User: The target is a bacterial Rieske domain-containing protein, or possibly one domain of it: MLHMATWEKICSIADIPQGQRKSFPLGALDILVVSAGKHFYACSNECPVGGESLEDGDLQGHVMRCQAHSCRTDLSNGKCLSEADLEIAIFPLELRDGWIWVKA

The starting design is an 83-residue minibinder: NLPEEERRRRLDDLVRASRERYRRILEGAERDPRRGLIELARFMKDLERDIERLKREGYEEIAKLFERKLKGARVAYRRLAAQ

A model of the two together, with the target as the first chain:
């Protein structure tokens, strides 16, 4: 049987105030949920170059810059702005009854 | 205790091990760049084999995850080699 992505309840909306982010293990995945502006984003918690956590990165709008490699990643689409052809996974995210759900 | 659960556990272990290995290689490369280049080249070859196997076995989404890692590893290799 092939692995099928499923919706998983991650946390309350209140757990991630505007401008903040938090990582969550989901199986073997390390998912980063980011609150930026009026949106929530779910992405892989890995710098597209070095794979280190993005949780402590410099967030400007919906662009995350990792500390170790200074790679800028657009969280709305997962594309690296600093290195052509690099990207990270973006996951569908829904708000349901005050909870954040991610499909992964 | 189904074969499906065992397969899922194996895939989770593969993903976790790959992430841990990559981070360890790059951390070590700060101290020993030449050894880092050798280990990174081997990691990239191992990723290529894993990607082929994952696609053959129908695990396309995990193969895509590893393809993204491979692209990142190539950039890391280039940067390290230029030091």
């Amino acid at each position: 049987m092939l692995h099928m992505a499923t919706w998983e309840k991650i946390c309350s909306i209140a757990d991630i105030p505007q401008g903040q982010r938090k990582s969550f293990p989901l199986g073997a995945l390390d998912i980063l949920v980011v609150s930026a502006g009026k949106h929530f984003y779910a992405c892989s918690n890995e710098c597209p170059v070095g794979g280190e956590s993005l949780e402590d990165g410099d967030l400007q709008g919906h662009v995350m810059r990792c500390q170790a490699h200074s790679c800028r990643t657009d969280l709305s689409n997962g594309k690296c702005l600093s290195e052509a052809d690099l990207e990270i996974a973006i996951f569908p995210l829904e708000l349901r009854d005050g909870w954040i759900w991610v499909k992964a | 205790n189904l074969p499906e659960e065992e397969r899922r556990r194996r895939l989770d272990d593969l993903v976790r091990a790959s992430r841990e290995r990559y981070r360890r290689i790059l951390e070590g490369a700060e101290r020993d760049p030449r050894r880092g280049l050798i280990e990174l080249a081997r990691f990239m070859k191992d990723l290529e084999r894993d990607i082929e196997r994952l696609k053959r076995e129908g695990y396309e989404e995990i193969a895509k995850l590893f393809e993204r890692k491979l692209k990142g590893a190539r950039v890391a290799y280039r940067r390290l080699a230029a030091q």

How does it sit on the target?

Reply: All structures and outcomes here are computed, and none rests on a binding measurement. The binder mainly uses two helices. On helix 1, Asp12, Val15, Arg16 and Arg19 gather around the target's Ala28, while Tyr22, Arg23 and Leu26 meet the target loop from Val49 to Gly51.

On helix 3, Arg68 forms a salt bridge with target Glu87, Lys69 with target Glu46, and Arg78 and Arg79 with target Glu83. The binder's Val75 rests against the target's Val49, Glu83 and Leu86. This design is the first baseline, meaning the best design so far, against which a step is judged.

User: What does Tyr22Leu/Val75Lys do?

Reply: It scores far below the baseline. Tyr22 normally hydrogen-bonds to the backbone of target Val49, which a leucine side chain cannot do, and lysine brings a charge to the partly nonpolar patch that Val75 covers. Either could matter, but the variant has no reliably modelled binding position, and the two mutations cannot be separated.

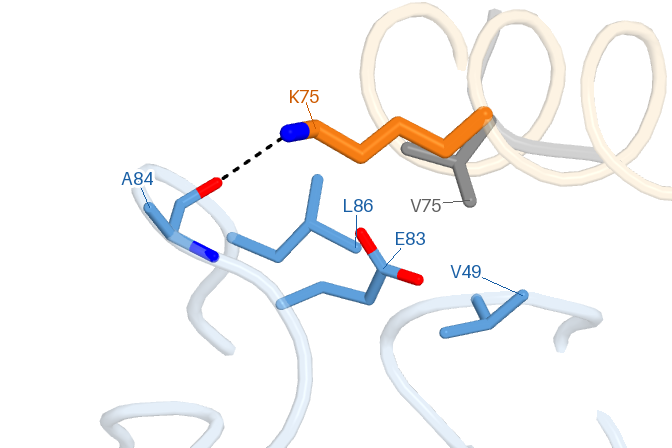
Val75Lys is shown with target Val49, Glu83, Ala84 and Leu86, the old side chain in gray, the new in orange and the target's residues in blue. In every panel, a dashed line is a polar contact in that particular model; a bond that most other predictions lack is treated as absent in the text.

User: How about Arg7Val/Lys71Phe?

Reply: Predicted affinity is much lower, and again the binder cannot be placed with confidence. In the baseline, Arg7 on helix 1 only grazes target Met1, and Lys71 on helix 3 just reaches target Asp85 and Leu86. Such faint contacts do not explain the drop, although removing a positive charge near an acidic loop might contribute.

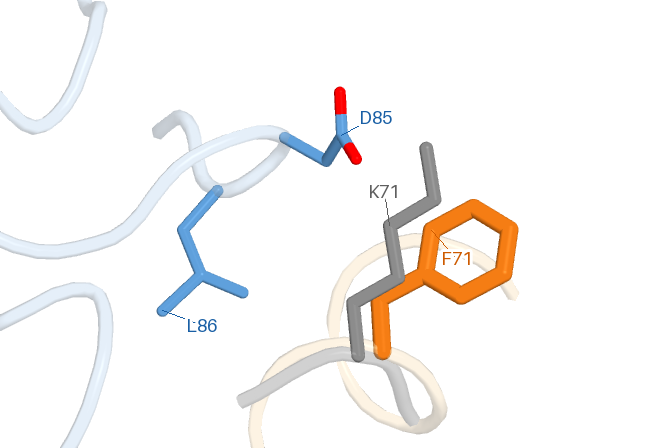
Lys71Phe is shown with target Asp85 and Leu86.

User: And Glu4Gln?

Reply: It is predicted to be tolerated, with no real gain, so the baseline stays. Glu4, early in helix 1, lies against target Met1, whereas the neutral glutamine hardly reaches it. Some contacts elsewhere also go, including binder Arg68's salt bridge to target Glu87. The Met1 contact seems to count for little.

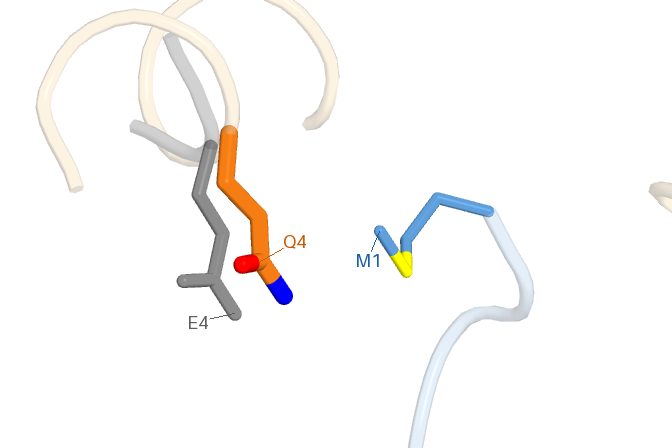
Glu4Gln is shown beside target Met1.

User: What happens with Lys69Arg/Val75Ala?

Reply: This step scores level with the baseline and is not kept. Arginine preserves the salt bridge to target Glu46. The smaller alanine still meets target Glu83 but lets go of Val49 and Leu86. Meanwhile binder Arg19 trades its hydrogen bond to target Ala28 for one to Asn45 and a salt bridge with Asp30, so gains may be offsetting losses.

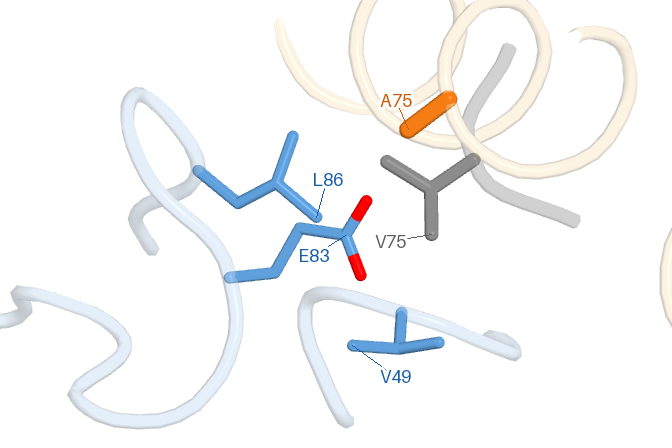
Val75Ala is shown with target Val49, Glu83 and Leu86.

User: What about Arg7Phe?

Reply: Predicted affinity is essentially unchanged, and Arg7 stays. The light touch on target Met1 disappears, and the ring finds no lasting partner. Since this arginine appears dispensable, suspicion for the Arg7Val/Lys71Phe result leans toward position 71.

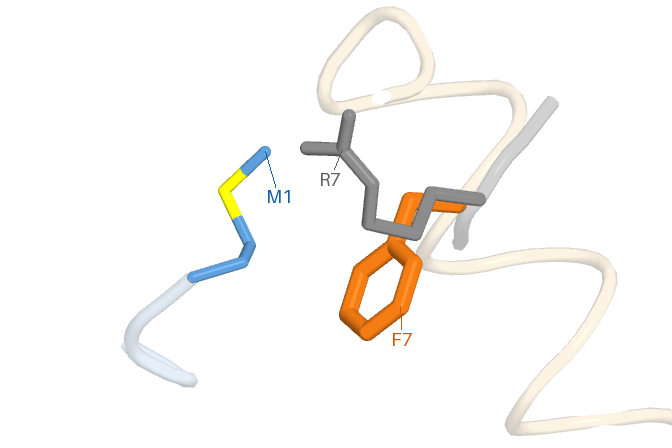
Arg7Phe is shown with target Met1.

User: How does Gly72Ser fare?

Reply: It is predicted to be damaging. Gly72, on helix 3, sits just within reach of target Pro48, Val49 and Leu86. Serine adds a hydrogen bond to the Pro48 backbone, but binder Tyr22 loses its packing against target Val49 and Gly50. Probably even a small side chain here disturbs the fit of that loop, costing more than the bond returns.

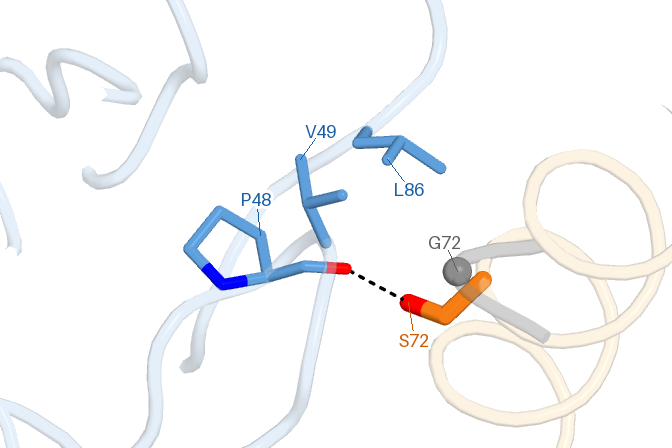
Gly72Ser is shown with target Pro48, Val49 and Leu86.

User: And Arg7Asp/Leu65Val?

Reply: The pair scores about the same as the baseline, which stands. Position 7 loses its marginal contact with target Met1, and the shorter valine on helix 3 no longer brushes Leu29 on a target strand. Neither contact looks important, and even a reversed charge at position 7 is accommodated.

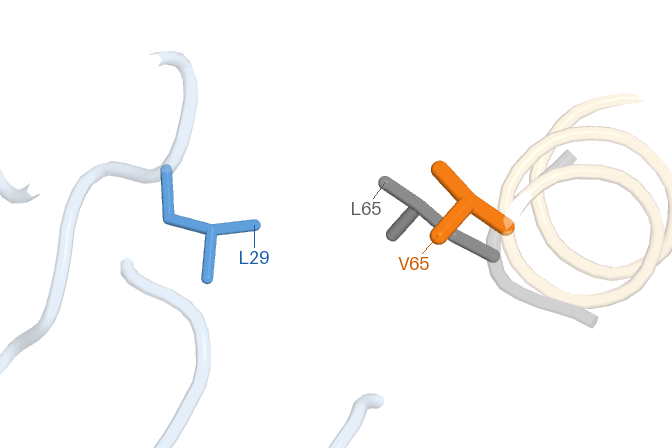
Leu65Val is shown with target Leu29.

User: What does Arg16Gln/Lys71Ile give?

Reply: A far lower predicted affinity. Glutamine keeps only a trace of Arg16's contact with target Ala28. Isoleucine presses on target Asp85 and Leu86 more than lysine does, yet binder Arg23 loses its hydrogen bond and packing with target Gly51. Both steps with a hydrophobic residue at 71 fare very badly, suggesting that it suits these acidic surroundings poorly, though neither isolates it.

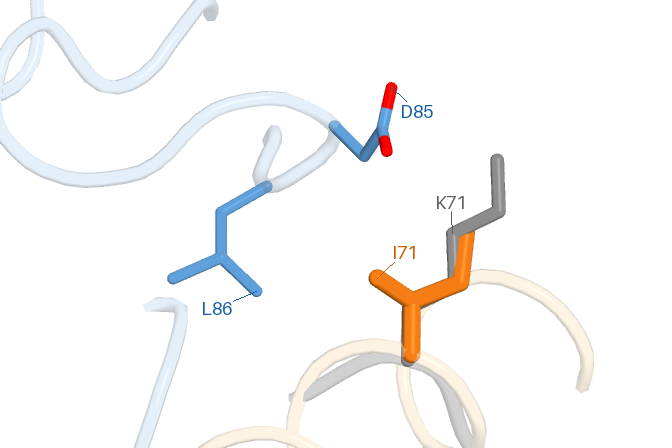
Lys71Ile is shown with target Asp85 and Leu86.

User: What about Arg68His?

Reply: It scores below the baseline. Histidine lies along target Glu87, Ile88 and Ala89 as arginine does, but it is shorter and mostly uncharged, and the Glu87 salt bridge goes. Binder Arg23 and Arg79 also lose hydrogen bonds to the target backbone. Glu4Gln loses the same bridge without penalty, so that alone is an unlikely explanation.

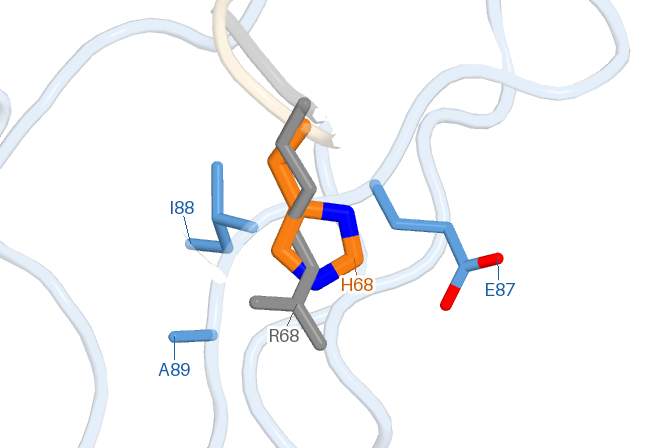
Arg68His is shown with target Glu87, Ile88 and Ala89.

User: And Pro33Arg?

Reply: It is predicted to be advantageous and becomes part of the baseline. Position 33 is on helix 2, where neither residue makes a lasting contact with the target, and binder Arg23 actually loses its packing against target Gly51. The contacts do not explain the gain. Replacing proline might steady the helix, or the added charge might complement the acidic target.

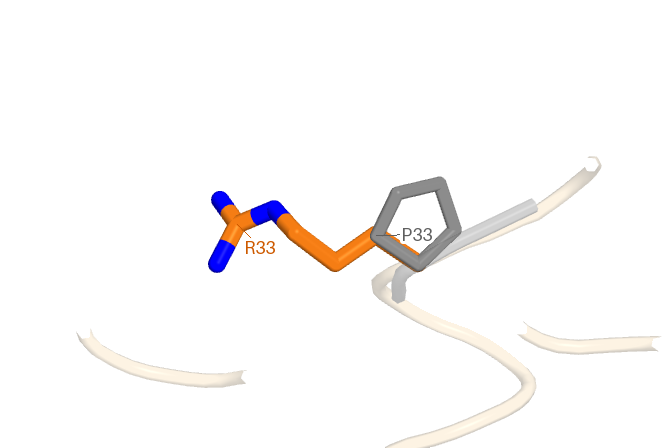
Pro33Arg is shown with no target residue near enough to draw.

User: With Arg33 in place, what does Arg68Ile/Lys71Arg do?

Reply: Predicted affinity holds steady, and the pair is not adopted. Isoleucine keeps the packing along target Glu87, Ile88 and Ala89 but cannot form a salt bridge. Arg71 now pairs with Glu87, where lysine only skims the neighbouring target residues. One position may be covering for the other.

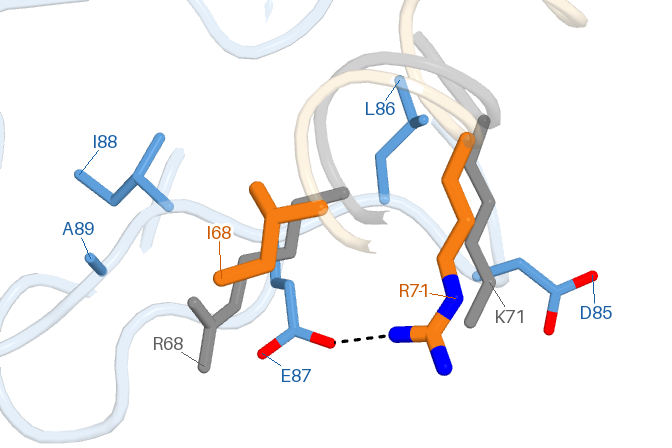
Arg68Ile/Lys71Arg is shown with target Asp85 through Ala89.

User: How does Arg68His do on this baseline?

Reply: Predicted affinity is lower here too. The packing again survives while the bridge to target Glu87 does not, and binder Arg16 loses a hydrogen bond that this baseline makes to the backbone of target Gly27. Histidine seems a poor substitute in both backgrounds, perhaps through its shape as well as its charge.

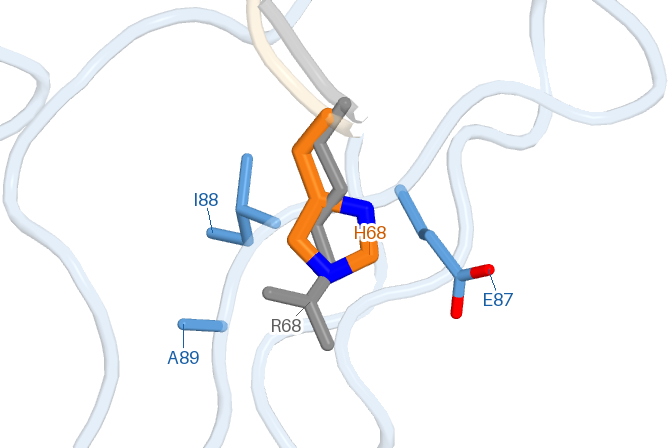
Arg68His is shown beside target Glu87, Ile88 and Ala89.

User: What about Gly72Gln?

Reply: It is predicted to be severely damaging. Glutamine turns glycine's slight contacts with target Pro48 and Leu86 into real packing, but helix 1 pays: Arg16 loses its bond to target Gly27, Arg19 its salt bridge to target Glu46, and Tyr22 its contact with target Gly50. Together with serine, this suggests that there is little room at 72 and that larger side chains cost more.

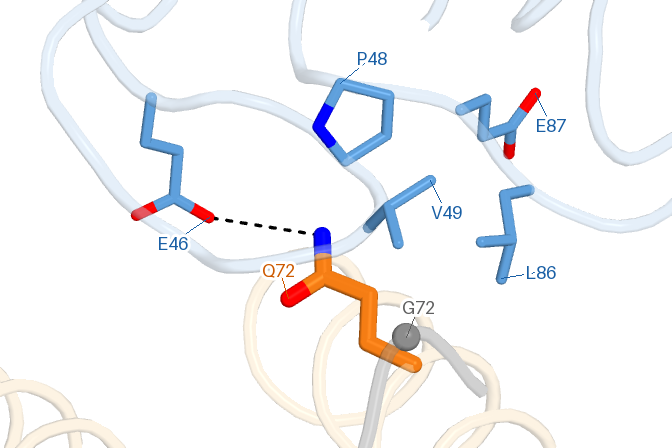
Gly72Gln is shown with target Glu46, Pro48, Val49, Leu86 and Glu87.

User: And Asp12Phe?

Reply: That mutation scores below the baseline. Aspartate touches target Ala28, and the ring covers Gly27 as well. However, binder Arg16 and Arg19 lose their hydrogen bonds to the backbone of that loop. The bulky ring plausibly crowds out its polar neighbours.

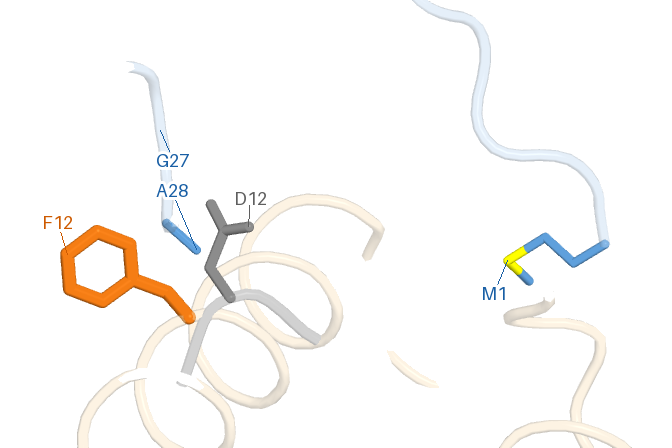
Asp12Phe is shown with target Met1, Gly27 and Ala28.

User: What comes of Glu4Asp/Arg16Val?

Reply: The pair is predicted to be tolerated, leaving the baseline as it is. Neither acid at position 4 holds a target contact in this background. Valine still rests on target Ala28 but gives up arginine's hydrogen bond to Gly27. New packing, of binder Arg8 on target His3 and of binder Tyr22 and Arg23 on target Gly51, may compensate.

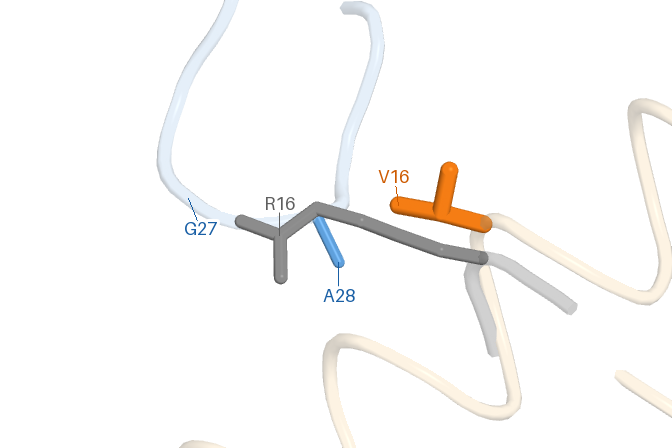
Arg16Val is shown with target Gly27 and Ala28.

User: How about Leu26Ser?

Reply: Predicted affinity is higher, and Ser26 joins Arg33 in the baseline. Leucine simply leans on target Gly50, whereas serine hydrogen-bonds to its backbone and contacts target Glu52. A small hydroxyl probably suits the accessible backbone of this glycine-rich loop. Other contacts shift too: binder Arg23 gains a salt bridge with target Asp30, while binder Arg19 loses its bridge to target Glu46.

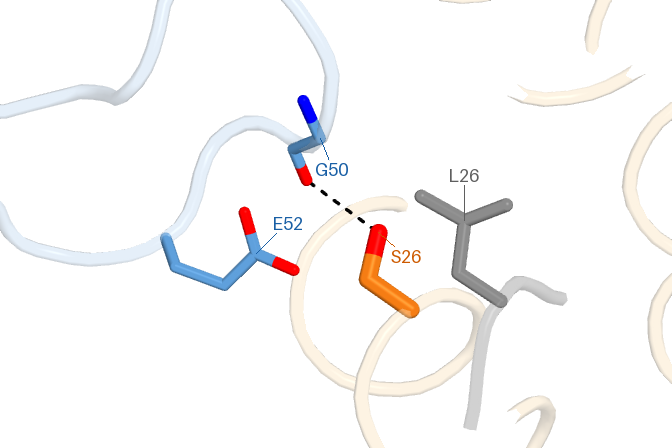
Leu26Ser is shown with target Gly50 and Glu52.

User: And Tyr22Phe/Leu65Met?

Reply: This step scores above the baseline, and both mutations are kept. Lacking the hydroxyl, phenylalanine loses the hydrogen bond to target Val49, and the packing there goes too, but the ring stays against Gly50 and Gly51. Methionine, like leucine, only grazes target Leu29. No new contact accounts for the gain, and neither mutation can be credited alone.

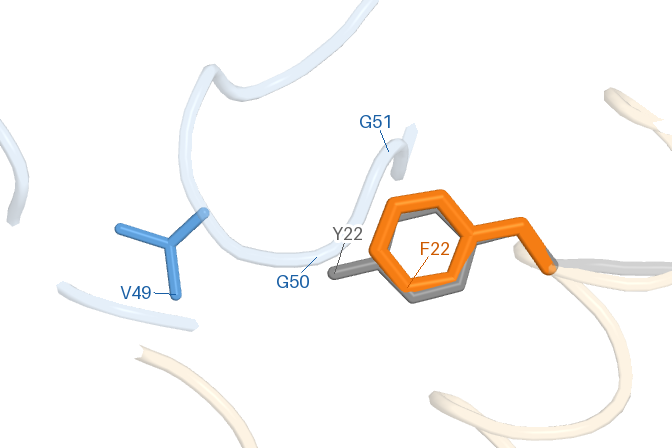
Tyr22Phe is shown with target Val49, Gly50 and Gly51.

User: Which design ranks highest overall?

Reply: The one carrying Tyr22Phe/Leu26Ser/Pro33Arg/Leu65Met. It scores far above the starting design, and its interface is modelled with confidence. Its sequence is: NLPEEERRRRLDDLVRASRERFRRISEGAERDRRRGLIELARFMKDLERDIERLKREGYEEIAKMFERKLKGARVAYRRLAAQ

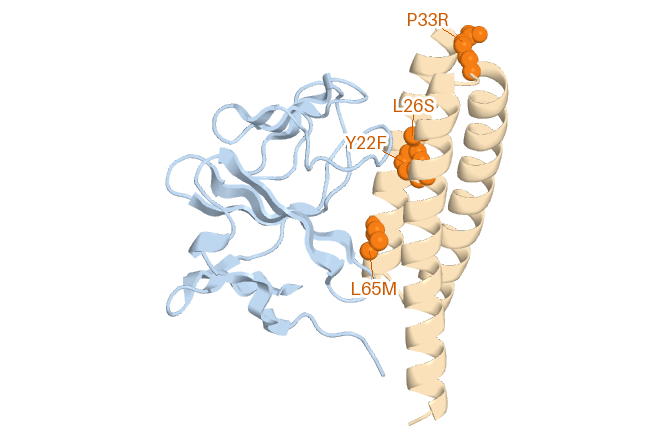
The whole final complex is shown with the target pale blue, the binder pale orange and the side chains that differ from the start as orange spheres.

User: So what does this target want from a binder?

Reply: The predictions favor positive side chains facing its acidic residues: binder Arg23 at target Asp30, Lys69 at Glu46, and Arg78 and Arg79 at Glu83. They also favor an arginine near target Glu87, at binder position 68, or at 71 when 68 is isoleucine. Binder Val75 adds nonpolar contact with target Val49 and Leu86, though alanine is tolerated alongside Lys69Arg.

On helix 1, they favor a close fit to the target's loop backbones. Binder Arg16 and Arg19 hydrogen-bond to target Gly27 and Ala28, with binder Asp12 and Val15 packed alongside, although valine can stand in at 16. An aromatic ring at 22 covers target Gly50 and Gly51, and a small hydrogen-bonding residue suits 26. Binder Arg33 is favored without any steady contact, while positions 4 and 7 look permissive.

The predictions favor keeping glycine at 72 and avoiding a bulky ring at 12 or histidine at 68. Less certainly, because they come only in pairs, hydrophobic residues at 71 and the combination of Leu22 with Lys75 are also disfavored. Several mutations add a local contact and still score lower, so each new contact should be weighed against what its neighbours lose.